# Reading a nanobody interface on a phage connector protein

The starting design is a nanobody that lies across a mostly helical surface of its target, a phage gp6-like head-tail connector protein. All structures and binding effects described here come from computation, and none is an experimental measurement.

Target sequence: MLELEVVKKHCRIEPDFTDDDSLLTLYIGAASRYVETWTRRKMYESETSEGYADDPDSILPGDDVKAAMLLLIGHWYENRETVSVGQAATDIPFTVESLLQPYKIYGI

Starting nanobody: QLQLVESGGGLVQAGGSLRLSCTASGSVDNMGWFRQGPGKEREFVAYIVGPDGDTYYADSVKGRFTISRDNAKNTLYLQMNSLKSEDTAVYYCAALEIGRNSEDVWGKGTRVTVSS

A model of the two together, with the target as the first chain:
């Protein structure tokens, strides 16, 4: 899964600056849910996770998914004072779409 | 106004190697390579994060491609080994800096053609 240390590097936060660690931890969870909603897949931590073997619409946090999550978190972190929770699905970078497109299950 | 310029593309036989370069006009911490093959959507290739250079790769290129950079030269590299025909694409460098408006910065691309 995506580690807080890597998130802080991506957001250009010093390792010793911990004031936003709780917020970033929440963003990691939110990014996982965002990926699930956007792709219409359920994310599992590994191939050994309960339910993974039986789920045809699964997604694992491979390097491409991790990159997408990092971009999402960075976007939310940079805009934390102007963008409310639940507001901005339409504000994601084109790079995030490019990372997630191979996994997308189209609805209706 | 950050600018990215790719170079190093060309024609190569399957099993061969190429090294792509991307020179940035300024310092960038988070960069990556994407590619677009004929009739396909643009896809992720590799991503490098932060000053320590943590690296991420698409499954299709792991073990064959290596992303790296030279911070003194503001240059990102992609070493491509064991090339396959399915690696034929235009390769794009992207700056993955997250800003208030989330504007992506892309190079114009460099073409790689892998002949069988």
């Amino acid at each position: 899964m995506l580690e807080l240390e890597v998130v802080k590097k991506h957001c250009r936060i010093e390792p010793d600056f911990t004031d936003d660690d709780s917020l970033l931890t929440l963003y990691i969870g939110a990014a996982s849910r965002y990926v699930e909603t956007w792709t219409r897949r359920k994310m599992y931590e590994s191939e050994t996770s309960e339910g993974y073997a039986d789920d045809p619409d699964s997604i694992l946090p491979g390097d491409d998914v991790k990159a997408a999550m990092l971009l999402l978190i960075g976007h939310w972190y940079e805009n934390r004072e102007t963008v409310s929770v639940g507001q901005a699905a339409t504000d994601i970078p084109f790079t995030v779409e490019s990372l997630l497109q191979p996994y997308k299950i189209y609805g209706i | 106004q950050l600018q990215l310029v790719e170079s190093g593309g060309g024609l190569v036989q399957a099993g061969g190697s190429l090294r792509l370069s991307c020179t940035a006009s300024g310092s960038v911490d988070n960069m990556g390579w994407f590619r677009q093959g004929p009739g396909k959507e643009r896809e992720f290739v590799a991503y490098i994060v932060g000053p320590d250079g943590d690296t991420y790769y698409a499954d299709s290129v792991k073990g064959r491609f290596t992303i790296s950079r030279d911070n003194a030269k503001n240059t990102l590299y992609l070493q491509m080994n064991s090339l396959k025909s399915e690696d034929t694409a235009v390769y794009y460098c992207a700056a993955l800096e997250i800003g208030r408006n989330s504007e992506d910065v892309w190079g114009k691309g460099t073409r790689v053609t892998v002949s069988s």

Residues are numbered sequentially along each chain, without an antibody scheme. The nanobody's Phe34 and Phe44 rest on target Leu99, while its Tyr57 and Lys62 make polar contacts with target Asp63. Its Val49 meets target His10 and Leu70, and its CDR3 loop stretches from target Asn79 to Phe94.

Every mutation is in the nanobody, and each mutant is compared with the parent, the best design up to that point.

## Around target His10 and Arg12

What happens with lysine in place of Asp29 and histidine in place of Tyr47?

Result: The modelled interface deteriorates sharply. In the parent, Asp29 only grazes target Arg12, as Tyr47 does target Leu71. The mutant cannot be placed reliably, so contacts offer no explanation, although lysine near arginine might be repelled.

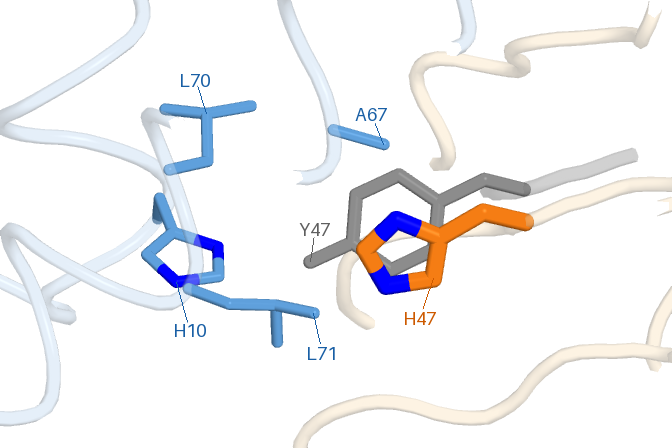
Histidine in place of Tyr47, with the old side chain gray, the new one orange, and target His10, Ala67, Leu70 and Leu71 blue. The close-ups each come from a single predicted structure, whose polar contacts are dashed; a bond that most other predictions lack is treated as absent in the text.

What about phenylalanine in place of Val49, together with tyrosine in place of Ile98?

Result: The pair is expected to enhance affinity greatly, and this mutant becomes the parent. Phe49 keeps valine's contacts and adds target Ala67 and Leu71. Where isoleucine touched target Gly74 and Glu78, Tyr98 also reaches His10, Leu71 and His75, with a hydrogen bond to His10. Both rings probably cover this patch more fully, though their contributions cannot be separated here.

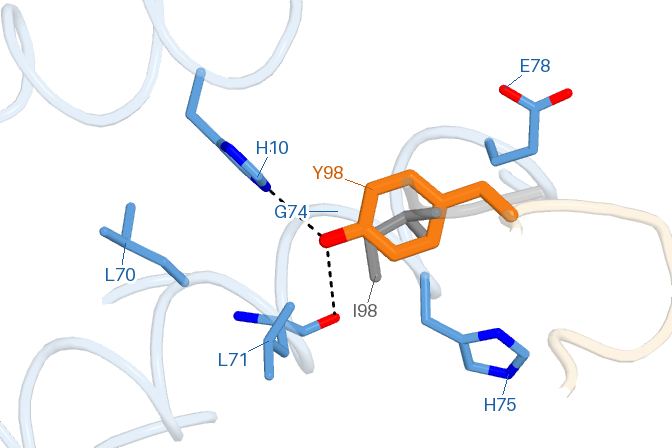
Tyrosine in place of Ile98, beside target His10, Leu71, Gly74, His75 and Glu78.

Does serine in place of Asp29 make a difference?

Result: Predicted affinity stays about level, and the parent is kept. Asp29 forms a salt bridge with target Arg12 in this parent, whereas serine finds no lasting partner. The bridge seems to be worth little, perhaps because water competes for both charges.

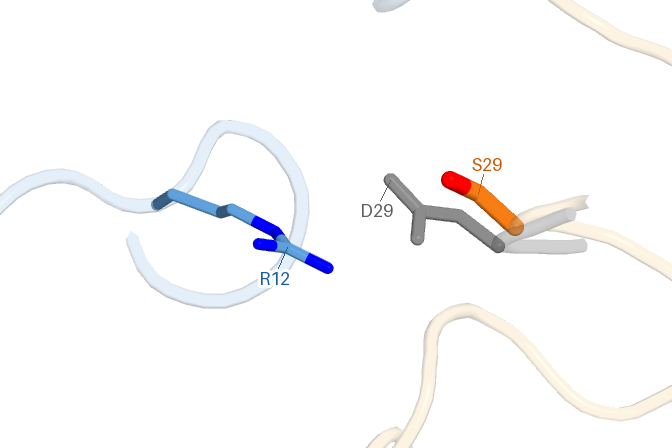
Serine in place of Asp29, shown with target Arg12.

How does the design fare with glycine in place of Asp29 and asparagine in place of Phe49?

Result: These mutations are expected to reduce affinity substantially. Asn49 hydrogen-bonds to target His10 but gives up Ala67, Leu70 and Leu71, and Gly29 loses the salt bridge. Since serine shed that bridge harmlessly, the lost hydrophobic packing is the likelier cause, though glycine could also loosen its loop.

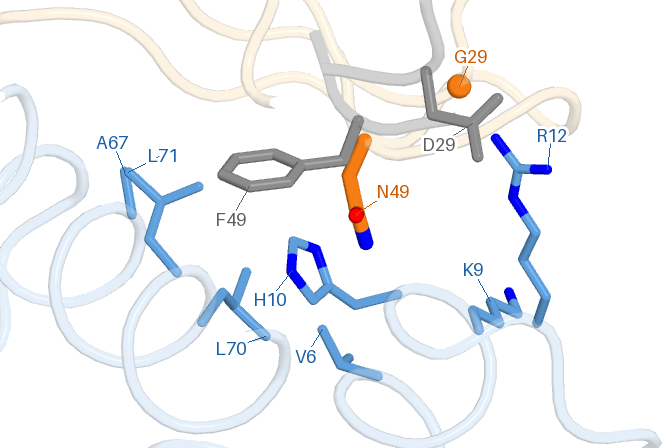
Asparagine in place of Phe49 and glycine in place of Asp29, with target His10, Arg12, Ala67, Leu70 and Leu71.

## From target Thr95 to the helical face

What follows from valine in place of both Tyr47 and Asp104?

Result: The modelled interface holds roughly steady, so the parent stays. Val47 leaves target Leu71 and only brushes Ala67. Val104 still touches target Thr95 but lacks aspartate's hydrogen bonds to Phe94 and Thr95. Those bonds may do little more than repay the cost of stripping water from a charge.

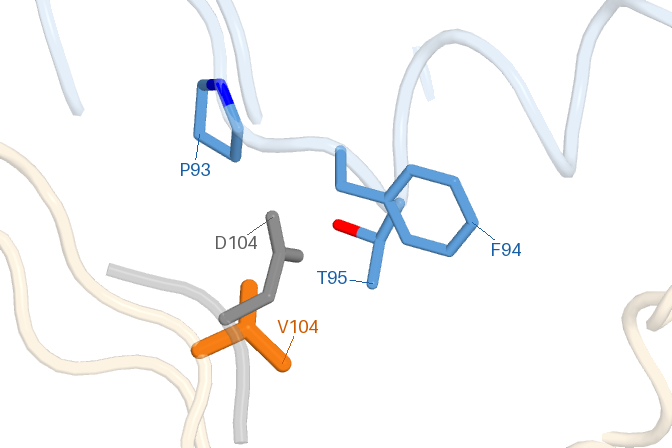
Valine in place of Asp104, next to target Pro93, Phe94 and Thr95.

What does isoleucine do in place of Phe49?

Result: It is expected to reduce affinity. Isoleucine reaches the same target residues, His10, Ala67, Leu70 and Leu71, so its partners alone do not explain the drop. A flat ring may fit them more closely than a branched chain. Nanobody Asp54 also stops packing against target Lys9.

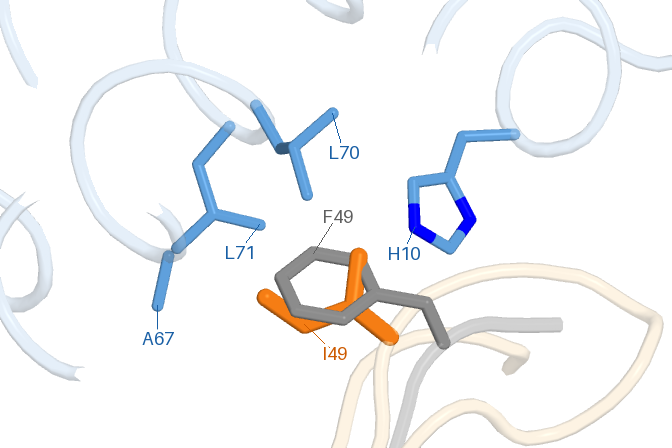
Isoleucine in place of Phe49, among target His10, Ala67, Leu70 and Leu71.

And isoleucine in place of Tyr98, with threonine in place of Gly99?

Result: The modelled interface deteriorates. Thr99 preserves the backbone hydrogen bond to target Asn79, but Ile98 retains only target Gly74 and Glu78. That points toward the missing tyrosine, without ruling out a cost from threonine.

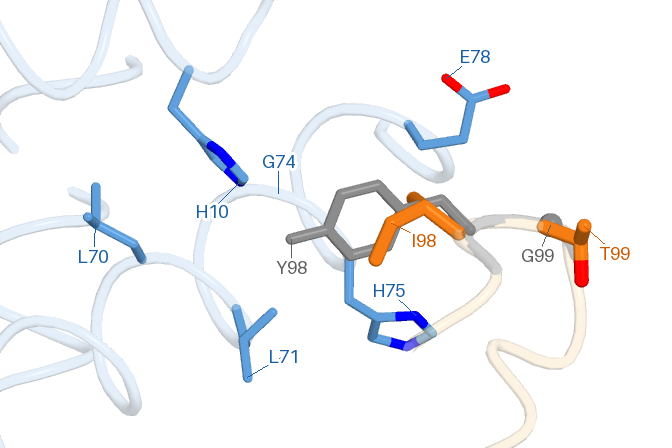
Isoleucine in place of Tyr98 and threonine in place of Gly99, with target His10, Leu71, Gly74, His75 and Glu78.

How does tryptophan in place of Phe49 compare?

Result: This mutation is expected to reduce affinity steeply. Tryptophan keeps only target His10 among phenylalanine's partners, and nanobody Tyr98 loses its packing against target His10 and Leu71. The larger ring appears too bulky for the patch these side chains share.

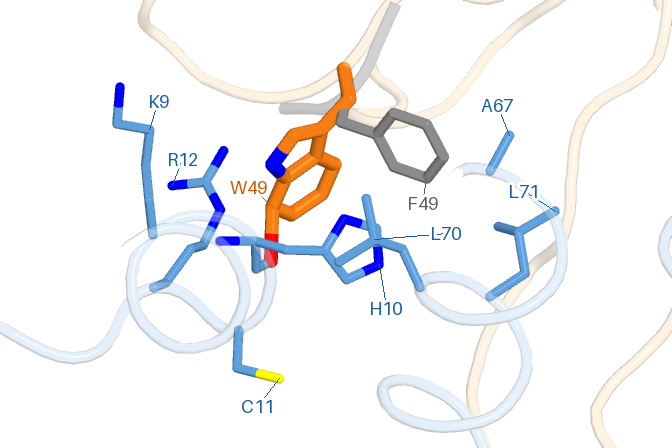
Tryptophan in place of Phe49, with target His10, Ala67, Leu70 and Leu71.

What is the effect of leucine in place of Tyr47?

Result: Expected affinity is essentially unchanged, and the parent keeps tyrosine. The side chain trades target Leu71 for Leu99, while nanobody Gly99 and Ser102 lose their hydrogen bonds to the target. New packing, including nanobody Tyr56 against target Ala67, may compensate.

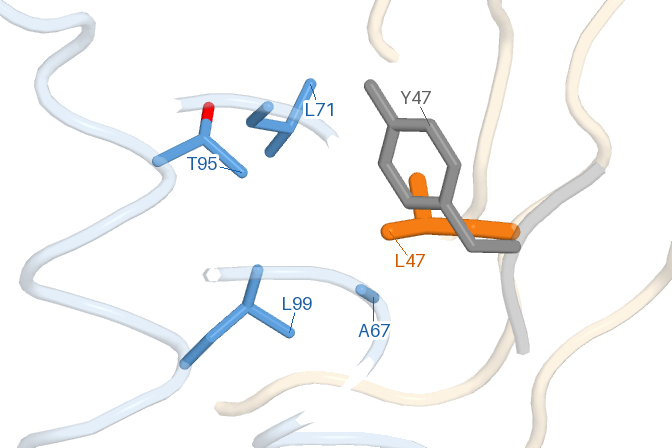
Leucine in place of Tyr47, near target Ala67, Leu71, Thr95 and Leu99.

## Target Asp63, His75 and Asn79

What comes of lysine in place of Tyr56 and asparagine in place of Ser102?

Result: Together they are expected to reduce affinity. Asn102 keeps serine's contacts with target His75. Lys56 stays against target Asp63 without forming a salt bridge, and loses tyrosine's contacts with target Lys66 and Leu70, a plausible source of the decline.

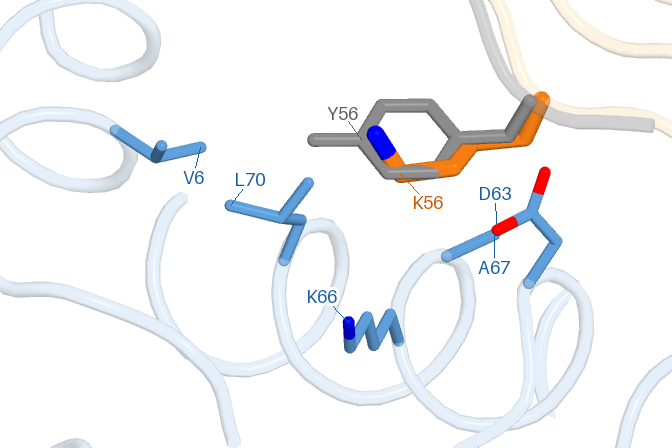
Lysine in place of Tyr56, with target Asp63, Lys66 and Leu70.

Does threonine in place of Ser102 change anything?

Result: The modelled interface improves, making this mutant the parent. Threonine retains the hydrogen bond to target His75, though not serine's packing there, and nanobody Trp106 gains a hydrogen bond to target Thr95. The branched side chain may help indirectly by steadying the loop.

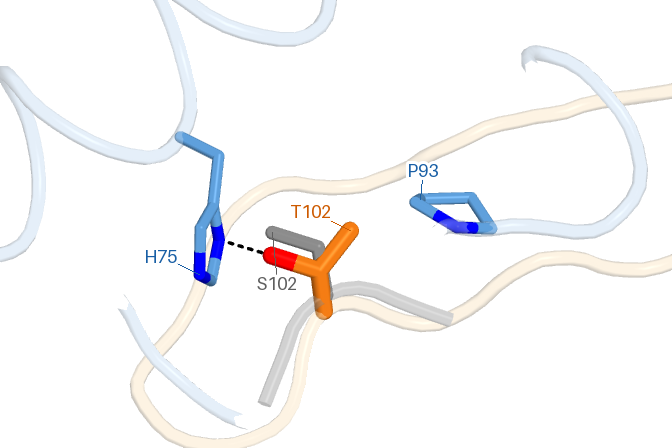
Threonine in place of Ser102, with target His75 and Pro93.

What if tyrosine stands in place of Gly99?

Result: The modelled interface deteriorates badly. Tyr99 hydrogen-bonds to target Arg12 and touches Glu78, but the backbone bond to target Asn79 disappears, as do nanobody Trp106's bond to target Thr95 and its contact with Ser98. Accommodating the ring probably shifts the loop.

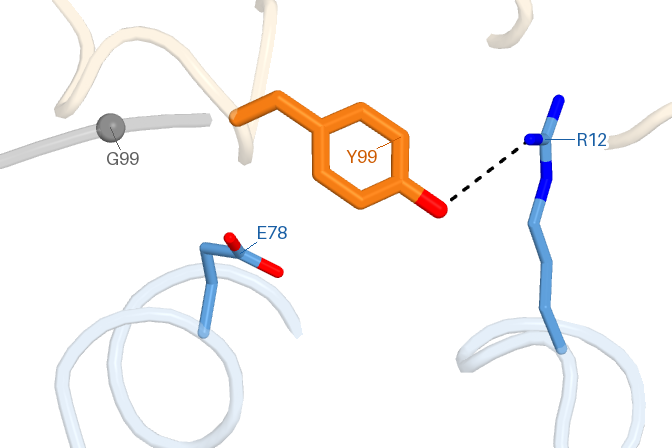
Tyrosine in place of Gly99, beside target Arg12 and Glu78.

## Around target Leu71

How does serine in place of Asn30 play out?

Result: It is expected to reduce affinity considerably. Asn30 only skims target His10 and Leu71, and serine makes no persistent contact. Yet nanobody Tyr98 loses its hold on target His10, and nanobody Leu96 leaves target Leu71, suggesting that Asn30 helps position these neighbours.

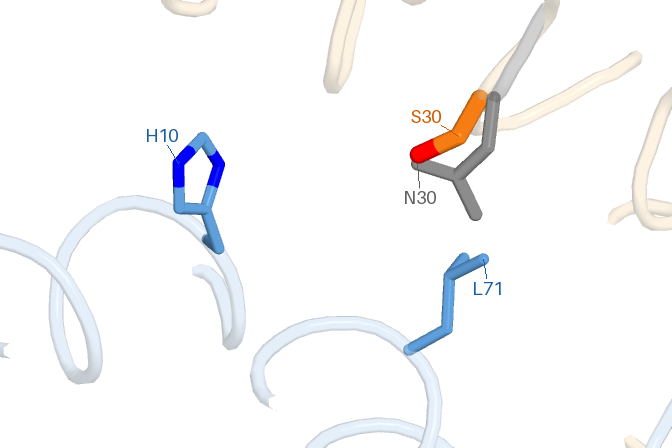
Serine in place of Asn30, with target His10 and Leu71.

With Thr102 now in the parent, what does leucine in place of Tyr47 do?

Result: This time the modelled interface deteriorates. Tyr47 here touches target Thr95 as well as Leu71, and leucine exchanges both for Leu99. Hydrogen bonds from nanobody Tyr98 to target Leu70 and from nanobody Gly99 to target Asn79 also vanish. The same mutation seems to cost more when tyrosine has more to lose.

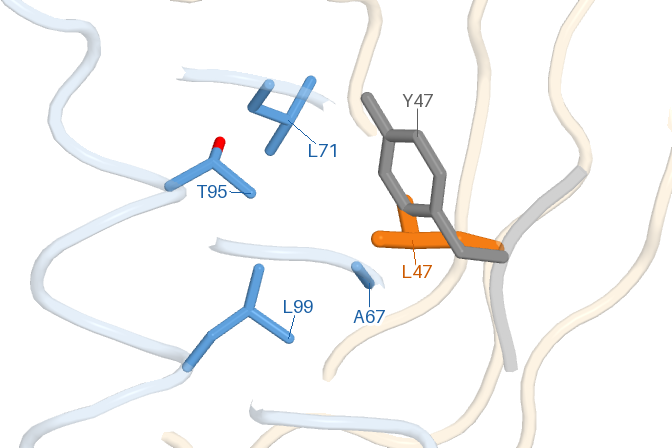
Leucine in place of Tyr47, shown with target Ala67, Leu71, Thr95 and Leu99.

What about glutamine in place of Tyr56 alongside lysine in place of Tyr98?

Result: The combination is expected to reduce affinity severely. In the parent, these tyrosines cover the target from Asp63 to Glu78. No dependable binding arrangement emerges for the mutant, so blaming the loss of aromatic packing remains an inference.

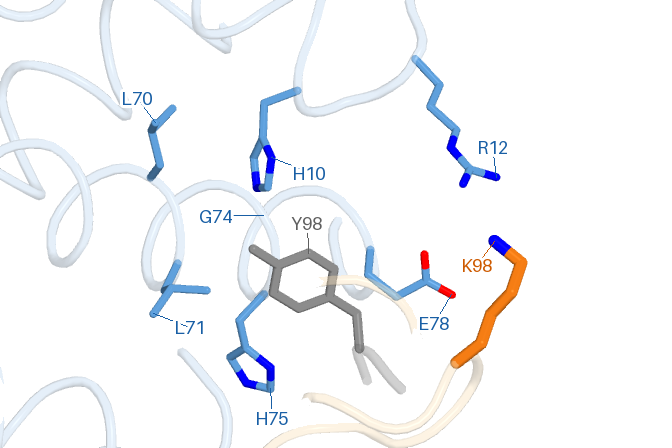
Lysine in place of Tyr98, overlaid on the parent's pose, with target His10, Leu71, His75 and Glu78.

Where do lysine in place of Thr55 and tyrosine in place of Leu96 lead?

Result: The modelled interface deteriorates markedly. Position 55 hardly reaches target Asp63 with either side chain. Tyr96 keeps target Pro93 and bonds to His75 but abandons Leu71, while nanobody Trp106 loses target Thr95 and Ser98. Crowding by tyrosine is plausible, though lysine may contribute.

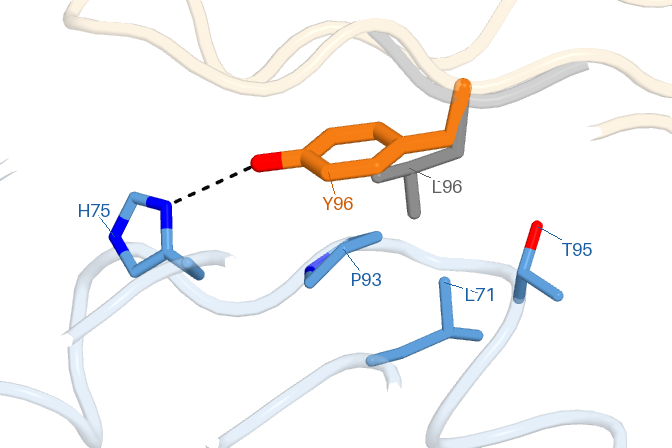
Tyrosine in place of Leu96, among target Leu71, His75, Pro93 and Thr95.

What happens with tyrosine in place of Asn30 and methionine in place of Tyr98?

Result: This pairing is expected to reduce affinity greatly. Tyr30 settles against target Leu71. Met98 keeps target Leu71, Gly74 and His75, but loses Glu78 and the hydrogen bonds to His10 and the Leu70 backbone. Either the missing hydroxyl or the loss of Asn30's support could be responsible.

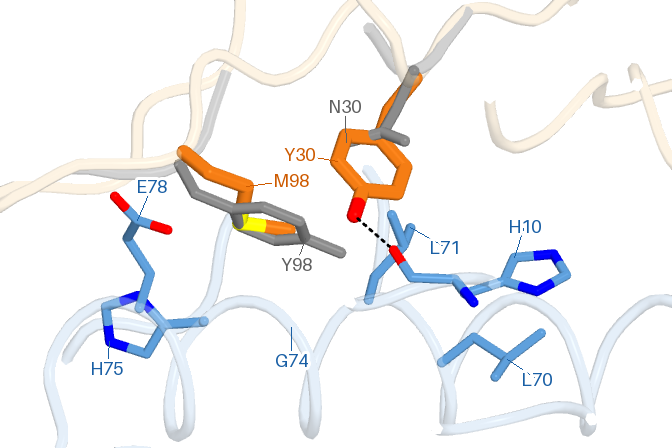
Methionine in place of Tyr98 and tyrosine in place of Asn30, with target His10, Leu70, Leu71 and His75.

## The whole interface

The best design of the series carries Phe49, Tyr98 and Thr102. Together they are expected to enhance affinity greatly over the start, although confidence in the predicted interface is only moderate.

Final nanobody: QLQLVESGGGLVQAGGSLRLSCTASGSVDNMGWFRQGPGKEREFVAYIFGPDGDTYYADSVKGRFTISRDNAKNTLYLQMNSLKSEDTAVYYCAALEYGRNTEDVWGKGTRVTVSS

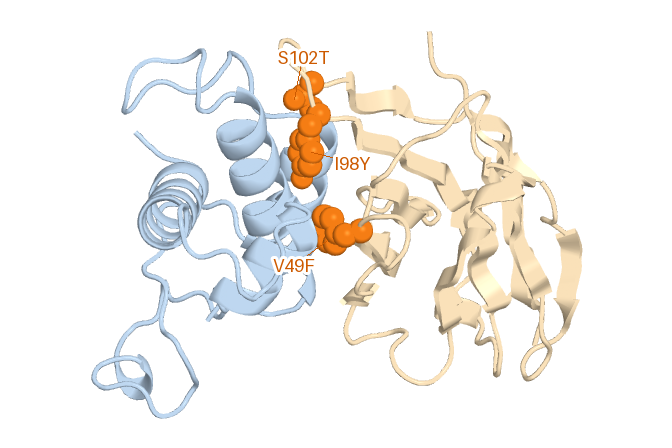
The final complex, with the target pale blue, the nanobody pale orange and side chains that differ from the start as orange spheres.

The predictions favor a binder that covers the target's His10, Leu70 and Leu71 patch with well-fitted aromatic rings. At binder position 49 that means phenylalanine rather than isoleucine or the bulkier tryptophan. At 98 it means tyrosine, which both packs and hydrogen-bonds.

Around this core, they favor the binder's Thr102, Asn30 and Tyr47, and glycine at 99. Tyr56 and Leu96 also look worth keeping, though that evidence comes only from paired mutations. The charges of Asp29 and Asp104 appear dispensable. The changes to avoid are those that add bulk at 49 or 99, or that surrender hydrophobic packing on the target's helices, even in return for a new hydrogen bond.